# Design review: an antibody Fv against a bacterial FeoA-like domain

The target is a ferrous iron transporter FeoA-like domain-containing protein from bacteria; proteins of this family are associated with ferrous iron uptake. All structures and binding effects described here are computed; none has been measured.

Target sequence: MNRAAIAAISLDQLPNHQWATVLEVSRPEEAEVRDLVLRLTEIGFVPGEMVRIVATGVPNREPLAVRLGHTTFALRRHEAALVRVLPGATHHG

The site combines a strand surface with flexible-looking edges. The strands supply small and hydrophobic residues (V54, A55, P63, L64, A65, F73, A74), the threonines T56, T71 and T72, and two positive charges, R52 and R67. Loops add H17, W19, H70 and the C-terminal stretch H91, H92, G93.

The binder is an antibody Fv, numbered sequentially along each chain.

Starting binder: VH: EVQLVESGGGLVQPGGSLRLSCAASGFTFSSYDMNWVRQAPGKGLEWVSYISSSGSYTYYADSVKGRFTISRDNAKNSLYLQMNSLRAEDTAVYYCAREPPNDEEPPVLEHWGQGTLVTVSS VL: DIQLTQSPSSLSASVGDRVTITCQASQDLFNLLNWYQQKPGKAPKLLIYDASNLQTGVPSRFSGSGSGTDFTFTISSLQPEDIATYYCQQSFDKKSLTFGGGTKVEIK

Predicted structure:
Amino acid sequence: MNRAAIAAISLDQLPNHQWATVLEVSRPEEAEVRDLVLRLTEIGFVPGEMVRIVATGVPNREPLAVRLGHTTFALRRHEAALVRVLPGATHHG
Amino acid sequence: EVQLVESGGGLVQPGGSLRLSCAASGFTFSSYDMNWVRQAPGKGLEWVSYISSSGSYTYYADSVKGRFTISRDNAKNSLYLQMNSLRAEDTAVYYCAREPPNDEEPPVLEHWGQGTLVTVSS
Amino acid sequence: DIQLTQSPSSLSASVGDRVTITCQASQDLFNLLNWYQQKPGKAPKLLIYDASNLQTGVPSRFSGSGSGTDFTFTISSLQPEDIATYYCQQSFDKKSLTFGGGTKVEIK
């Protein structure tokens, strides 16, 4: 069964404090977004990695404080929107 | 009742070693990330080390990296800090501290032991 | 390597006074800053998490506010049992927790 097709969402839509598993980083055709995709992958947004939003800015829920494994990044919503995640039930340490 | 009890502190000469223990009770130890925090006499709090609930991930403050090793034995409900190559600046009370359960963040230190004193002196 | 600067380093106040302590971070923490109380000879105790949330069992005279780089801890009416040193602590960087330098509060 393809879990990505059933329950996958973009990271910017993940509710605060909910764990999820990274499925992929989207690959748009535009060169400027391609460089962003490469950077996201390099810092650790790879399939299987655990992710959680731990805080958000106001008023637009931006930026997002994203905990990726044990590291925290501040992402803009358009950056987070490139990351596809599957919401998960529990964190494993 | 949640309890954390440190032991193993004492007087040691510079360059020596000590092993600290933290005995945990009243909760499911294997579900919690753990930390060591120290406090030199008359000074503030300094984070020392972290270990994840399974023991798979460890982090250290730069001041102790390469000299201290954090470990845990989940079957014995025990946390350890092996301290090697001790220096005068390592003199402090050492606390073990528990984070909230793994399915909760942020990494606040919600329960603390009473501390054990380590004195590094000639 | 997040630096937390607390002000003041010490203060004296009378019972009933409003006490305010600040914590300034070297980078944006969102609301990921916590406050601890350490009474003389005791281990620290968590009072406030995520800038403004009171830990269970903590009296309501304690409060916290702020976000980003500037945070405030307030005791609305100082009591004799509040003699302690207060520490801020950031939880943004789970790989390197840091504490502020502490603020010693005394009754005059």

In the starting model, heavy-chain Y50, Y57 and Y59 pack on target H70, while heavy-chain S52 and S54 hydrogen-bond to the backbone of G93. Light-chain F30 and L32 cover the small strand residues, and light-chain S91 and F92 make backbone hydrogen bonds to R67.

## 1. Heavy-chain Y59T/D103G with light-chain F30N

Heavy-chain Y59 packs on target H70, and D103 makes only slight contact with W19, R52 and H91. Light-chain F30 has the broadest contact of the three, lying against A55, T56, P63, L64, A65 and A74.

Binding was evaluated for heavy-chain Y59T/D103G with light-chain F30N, which is predicted to hurt binding badly. The running best stays the starting design. The model gives no trustworthy placement for the new side chains. A likely contributor is polar N30 replacing a large aromatic on a mostly hydrophobic patch, though the three mutations are not separated.

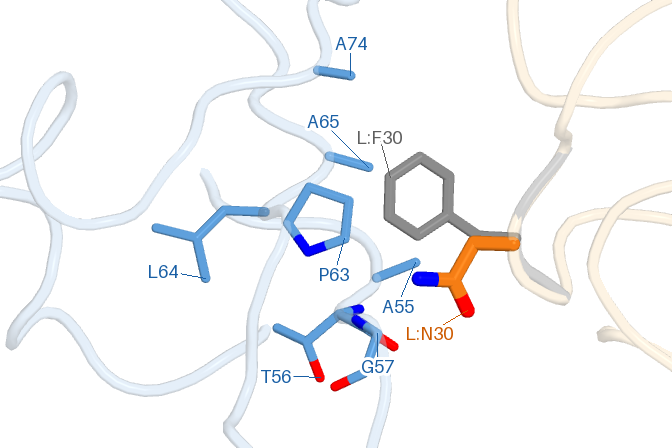
Light-chain F30N laid onto the earlier design's pose, with the old side chain in gray, the new one in orange and target residues A55, T56, G57, P63, L64, A65 and A74 in blue. In every panel, a dashed line is a polar contact in that particular model; the text goes by what most predictions agree on, which may be fewer bonds.

## 2. Heavy-chain E105D with light-chain F92W

Heavy-chain E105 sits near target R52 with little contact. Light-chain F92 packs on T72, and its backbone hydrogen-bonds to R67 and T72.

What this pair does, basically, is boost binding, according to the prediction, and it becomes the running best. D105 now packs on R52 and forms a salt bridge with it. W92 keeps the backbone hydrogen bonds and packs on A65, T72 and F73, while light-chain K95 gains a hydrogen bond to T71. The larger aromatic surface of tryptophan probably helps, but the credit is shared with D105.

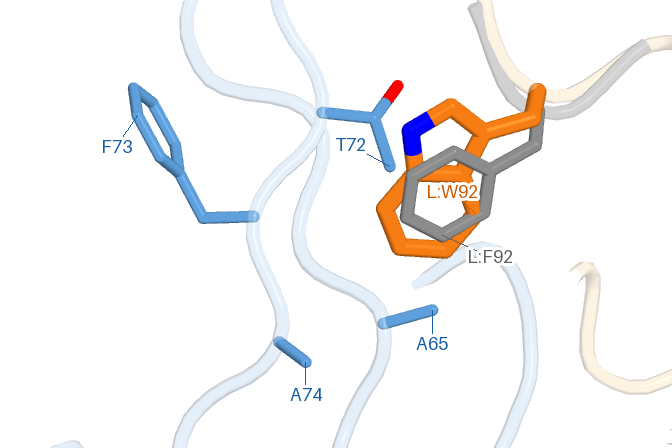
Light-chain F92W beside target residues A65, T72, F73 and A74.

## 3. Heavy-chain D103I/P107G with light-chain S91L

Heavy-chain D103 lightly contacts target W19 and H91, and P107 grazes R67. Light-chain S91 makes a backbone hydrogen bond to R67.

Computed for heavy-chain D103I/P107G with light-chain S91L: far weaker binding to the target. The running best is unchanged. No reliable pose emerges, so the contacts cannot show which mutation is at fault. Bulky L91 may crowd a position where the small serine fitted.

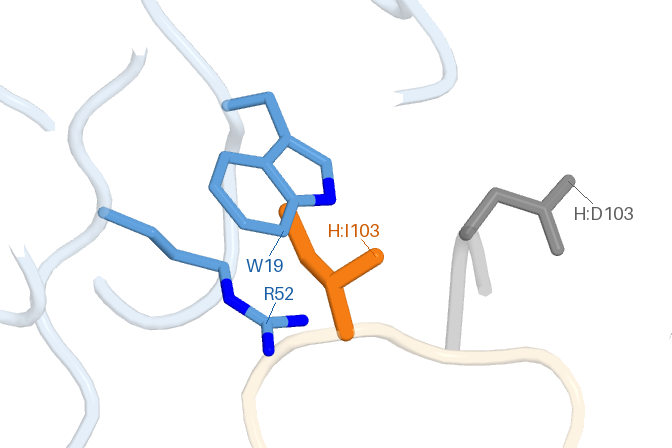
Heavy-chain D103I laid onto the earlier design's pose, near target residues W19 and R52.

## 4. Heavy-chain G55S/S56T

Heavy-chain G55 has no lasting contact with the target, and its neighbor S56 only brushes G93.

Introduced into the binder, heavy-chain G55S/S56T gives a predicted affinity that is about conserved, so neither mutation is carried forward. S55 touches G93 lightly. T56 hydrogen-bonds to the backbone of G93 through its side chain and also pairs with it backbone to backbone. Why these added bonds bring no predicted gain is not evident from the contacts.

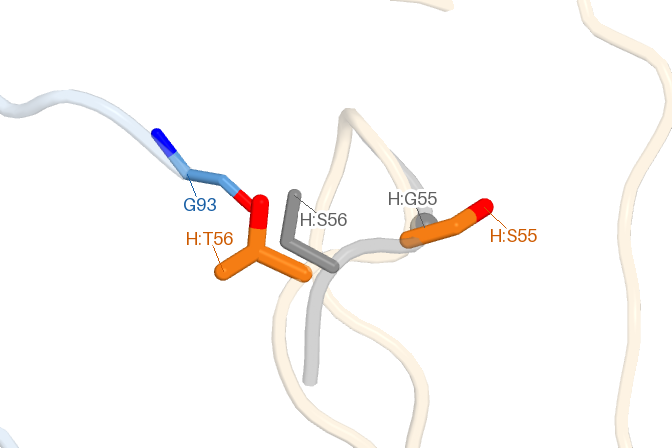
Heavy-chain S56T and G55S beside target residue G93.

## 5. Heavy-chain Y59F/D103S with light-chain L32E

In the running best, heavy-chain Y59 both packs on target H70 and hydrogen-bonds to it. D103 has slight contact with W19 and H91, and light-chain L32 packs on A55.

For the mutant heavy-chain Y59F/D103S with light-chain L32E, target binding is predicted to be greatly diminished. The running best holds. The new side chains cannot be placed with confidence. A negative charge at light-chain 32, facing a small hydrophobic alanine, is a plausible cause; Y59F also removes the hydroxyl that could hydrogen-bond to H70.

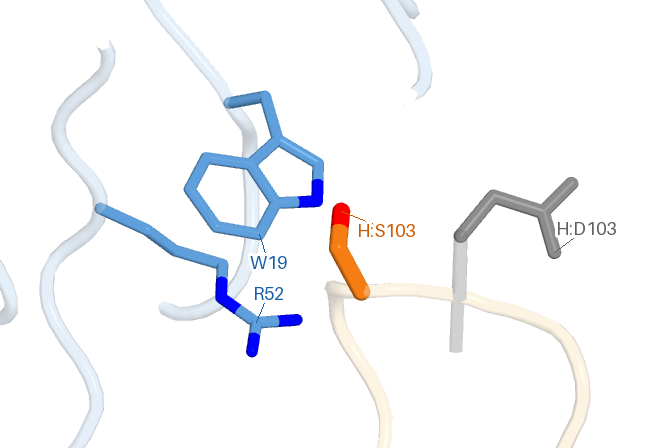
Heavy-chain D103S laid onto the earlier design's pose, near target residues W19 and R52.

## 6. Heavy-chain S54Y/P107V with light-chain L97M

Heavy-chain S54 hydrogen-bonds through its side chain to the backbone of target G93. P107 grazes R67, and light-chain L97 has no steady contact with the target.

Binding was evaluated for heavy-chain S54Y/P107V with light-chain L97M, which is predicted to help binding. All three mutations enter the running best. Y54 packs on G93 and pairs with it backbone to backbone. V107 still only grazes R67, and M97 remains without target contact. The larger side chain at 54 is the most visible change, though no variant isolates it.

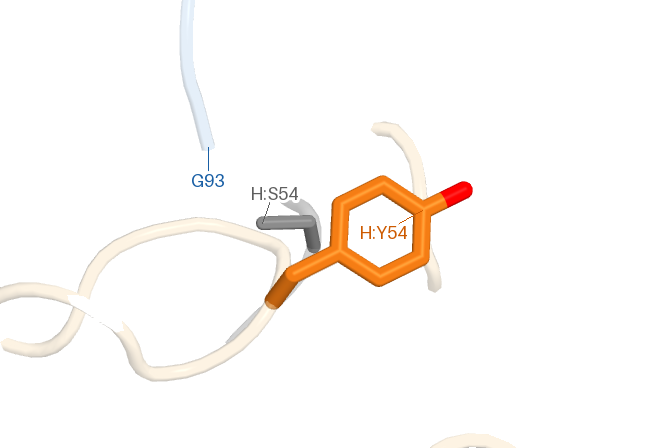
Heavy-chain S54Y beside target residue G93.

## 7. Heavy-chain S53D/Y59I with light-chain F30M

Heavy-chain S53 lightly touches target G93, while Y59 packs on and hydrogen-bonds to H70. Light-chain F30 covers A55, T56, G57, P63, L64, A65 and A74.

What this combination does, basically, is reduce binding, by prediction, so the running best stays. D53 does find partners: it packs on H92, with hydrogen bonds to H92 and to the backbone of G93. Heavy-chain Y50 and Y54 also gain histidine packing, and N102 gains a backbone hydrogen bond to W19. Against that, I59 has no steady contact, and M30 no longer reaches G57, L64 or A74. Those losses of aromatic contact probably outweigh the gains.

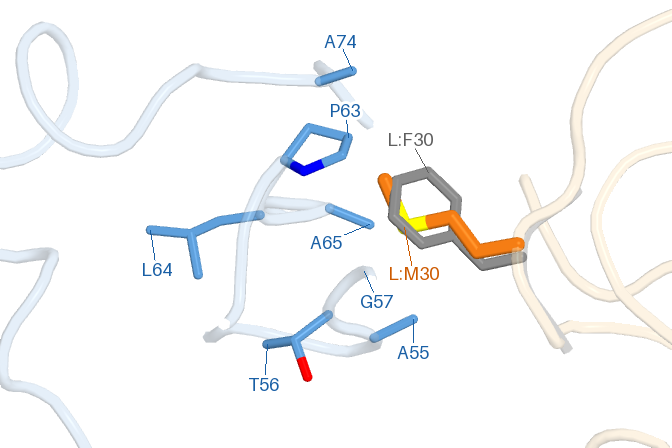
Light-chain F30M beside target residues A55, T56, G57, P63, L64, A65 and A74.

## 8. Light-chain W92F/D93S

Light-chain W92 packs on target A65 and T72, hydrogen-bonds through its side chain to the backbone of T72, and makes backbone hydrogen bonds to R67 and T72. D93 packs on T71.

Computed for light-chain W92F/D93S: weaker binding to the target. The running best keeps W92 and D93. F92 retains the backbone hydrogen bonds but packs only on T72, and S93 has no steady contact. The smaller ring, which cannot hydrogen-bond as tryptophan does, likely accounts for part of the loss.

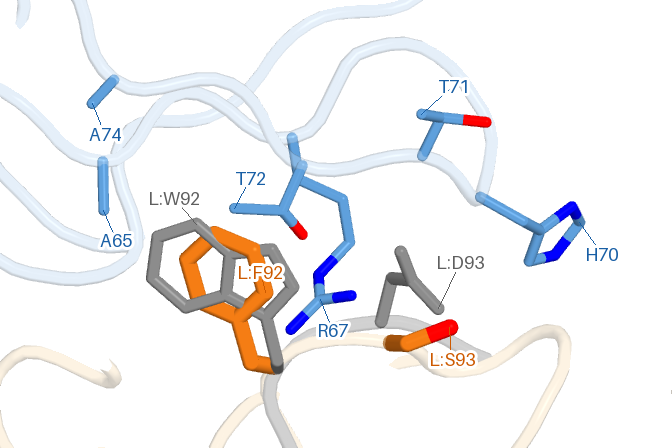
Light-chain W92F and D93S beside target residues A65, R67, H70, T71, T72 and A74.

## 9. Heavy-chain S53H/Y54N/D105L

Heavy-chain S53 brushes target G93, and Y54 packs on it and pairs with its backbone. D105 packs on H17 and R52, with a hydrogen bond to H17 and a salt bridge to R52.

Introduced into the binder, heavy-chain S53H/Y54N/D105L gives a predicted affinity that is severely compromised. The running best is retained. The model offers no dependable position for the replacements. Uncharged L105 cannot form the salt bridge with R52, a likely part of the cost.

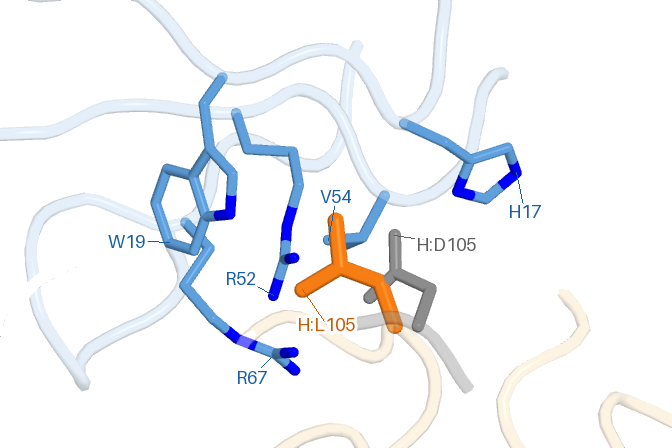
Heavy-chain D105L laid onto the earlier design's pose, near target residues H17, W19, R52, V54 and R67.

## 10. Light-chain F30R/L32T/K95N

Light-chain F30 spans target residues from A55 to A74, L32 packs on A55, and K95 hydrogen-bonds to T71.

For the mutant light-chain F30R/L32T/K95N, target binding is predicted to be strongly diminished. The running best remains. Its interface is not confidently reproduced. Charged R30 and polar T32 probably suit the small, hydrophobic strand residues poorly.

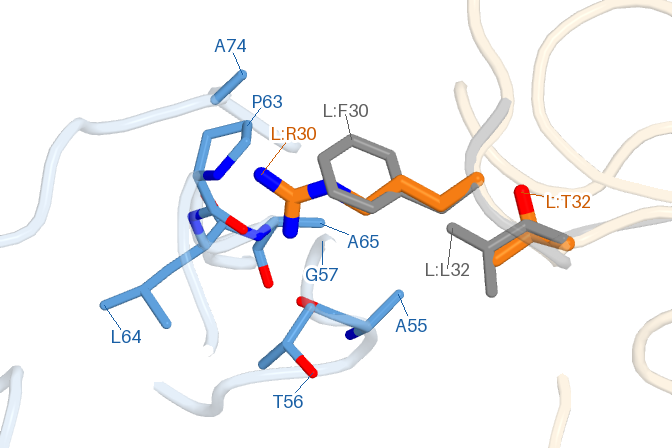
Light-chain F30R and L32T laid onto the earlier design's pose, near target residues A55, T56, G57, P63, L64, A65 and A74.

## 11. Heavy-chain E104K with light-chain K94Y

Heavy-chain E104 lies close to target R52 with minimal contact. Light-chain K94 packs on H70 and pairs with it backbone to backbone.

Binding was evaluated for heavy-chain E104K with light-chain K94Y, which is predicted to hurt binding severely. Neither mutation is kept. The new side chains have no reliable pose. K104 swaps a negative charge for a positive one near R52, so repulsion is a reasonable suspicion.

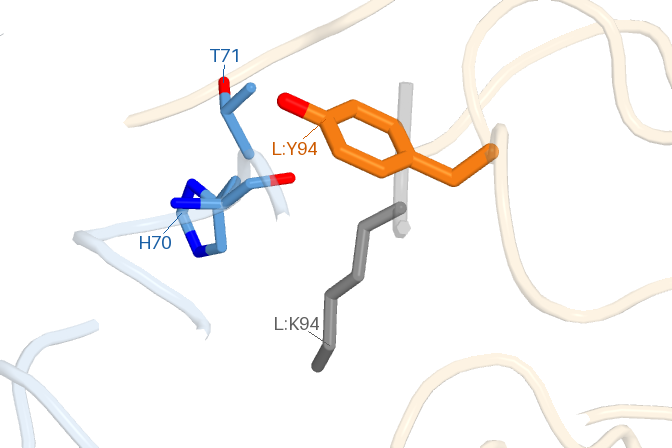
Light-chain K94Y laid onto the earlier design's pose, near target residues H70 and T71.

## 12. Heavy-chain D105E with light-chain F30D/W92Y

Heavy-chain D105 bonds to target H17 and R52. Light-chain F30 covers the small strand residues, and W92 packs on A65 and T72 while hydrogen-bonding to R67 and T72.

What this combination does, basically, is reduce binding by a wide margin, as modelled. The running best stands. No confident arrangement is found. D30 places a charge on the hydrophobic patch, the likeliest problem, but the effects of E105 and Y92 cannot be told apart from it.

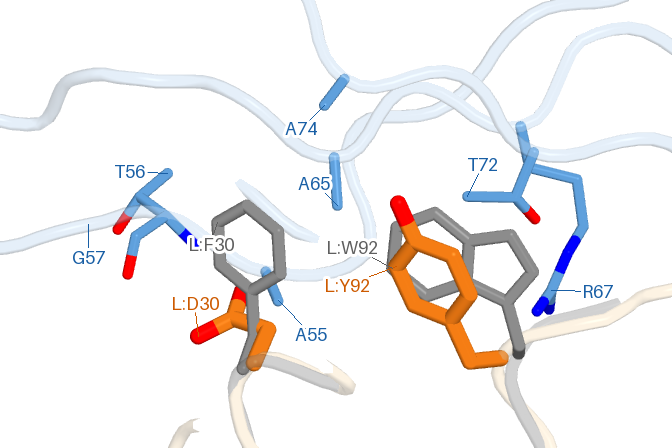
Light-chain F30D and W92Y laid onto the earlier design's pose, near target residues A55, T56, G57, A65, R67, T72 and A74.

## 13. Heavy-chain G55S/D103G with light-chain S91G

Heavy-chain G55 lightly touches target G93. D103 packs on W19 and makes a backbone hydrogen bond to R52, and light-chain S91 makes one to R67.

Computed for heavy-chain G55S/D103G with light-chain S91G: tighter binding to the target. The three mutations join the running best. S55 still touches G93 lightly, G103 has only loose contact with W19, R52 and H91, and G91 keeps the backbone hydrogen bond to R67. Heavy-chain Y50 regains its packing on H70. These modest changes do not clearly explain the gain.

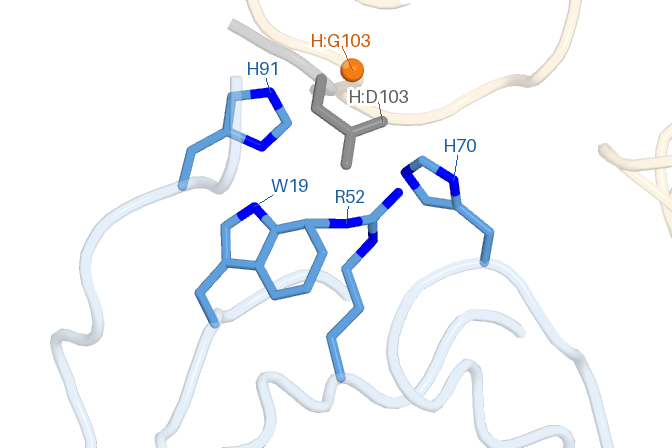
Heavy-chain D103G beside target residues W19, R52, H70 and H91.

## 14. Heavy-chain D105Y with light-chain L32D/W92Q

Heavy-chain D105 hydrogen-bonds to target H17, forms a salt bridge with R52 and packs on both, as well as on V54. Light-chain L32 packs on A55, and W92 packs on A65, T72 and F73.

Introduced into the binder, heavy-chain D105Y with light-chain L32D/W92Q gives a predicted affinity that is heavily compromised. The running best is unchanged. The replacements cannot be placed reliably. Together they remove the charge facing R52 and two hydrophobic contacts, which probably explains much of the damage.

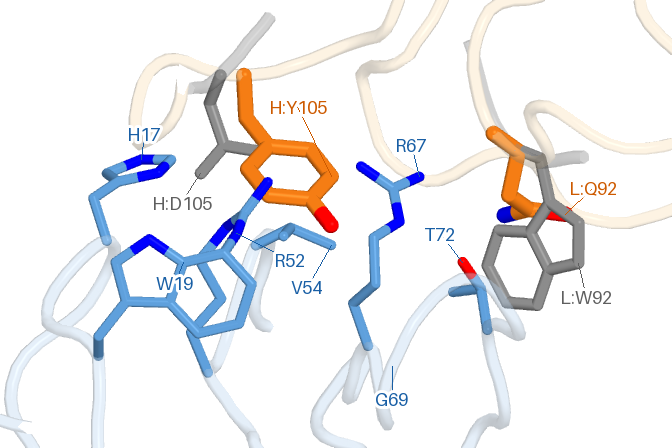
Light-chain W92Q and heavy-chain D105Y laid onto the earlier design's pose, near target residues H17, W19, R52, V54, R67, G69 and T72.

## 15. Heavy-chain S53H/Y54H/Y57L

Heavy-chain S53 brushes target G93, Y54 packs on G93 and pairs with its backbone, and Y57 packs on H70.

For the mutant heavy-chain S53H/Y54H/Y57L, target binding is predicted to be diminished. The running best is kept. H53 and H54 have no steady contact, while L57 still packs on H70; heavy-chain N102 also loses its packing on H91. Losing the Y54 contacts with G93 is the likeliest reason.

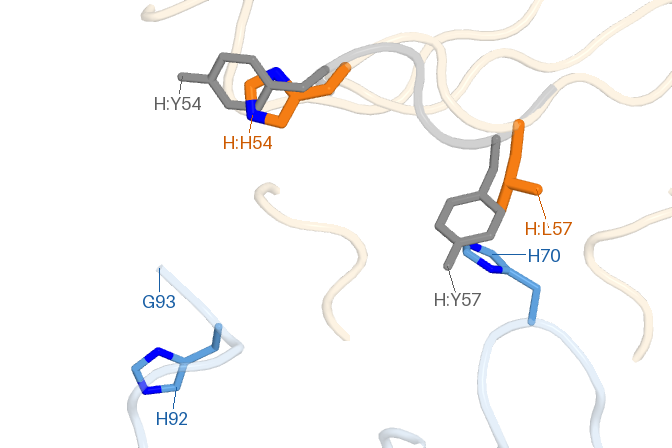
Heavy-chain Y57L and Y54H beside target residues H70, H92 and G93.

## The overall best design

The overall best is the design that emerges from variant 13. It differs from the start by heavy-chain S54Y, G55S, D103G, E105D and P107V, and light-chain S91G, F92W and L97M. Its predicted binding is far better than the starting design's, with moderate confidence in the modelled interface.

Final binder: VH: EVQLVESGGGLVQPGGSLRLSCAASGFTFSSYDMNWVRQAPGKGLEWVSYISSYSSYTYYADSVKGRFTISRDNAKNSLYLQMNSLRAEDTAVYYCAREPPNGEDPVVLEHWGQGTLVTVSS VL: DIQLTQSPSSLSASVGDRVTITCQASQDLFNLLNWYQQKPGKAPKLLIYDASNLQTGVPSRFSGSGSGTDFTFTISSLQPEDIATYYCQQGWDKKSMTFGGGTKVEIK

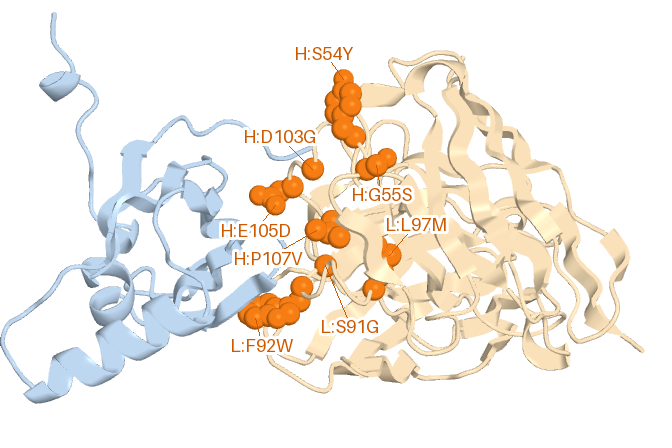
The whole final complex, with the target in pale blue, the binder in pale orange and the side chains that differ from the start as orange spheres.

## What this target wants from a binder

The predictions favor a large aromatic at light-chain 30, over the small strand residues. Asparagine, methionine, arginine and aspartate there all appear in weaker variants. Next to it, light-chain 32 favors hydrophobic leucine on A55; glutamate, threonine and aspartate all accompany large losses. Light-chain 92 favors tryptophan, with phenylalanine, tyrosine and glutamine each part of a weaker variant.

Heavy-chain 105 favors a negative charge facing R52 and H17, with aspartate the best supported; leucine and tyrosine remove that charge, and returning to glutamate coincides with a large loss. Tyrosines suit heavy-chain 54, against G93, and heavy-chain 59, against H70. Light-chain 91 appears to want a small residue that keeps its backbone hydrogen bond to R67: serine and glycine serve, while leucine appears in a failed combination.

What to avoid is charge or polarity over the A55 to A74 patch, and added positive charge near R52. Heavy-chain 103 stays unresolved, since glycine there appears in both a much weaker variant and a stronger one. Every variant combines mutations, so these are preferences to test singly, not settled rules.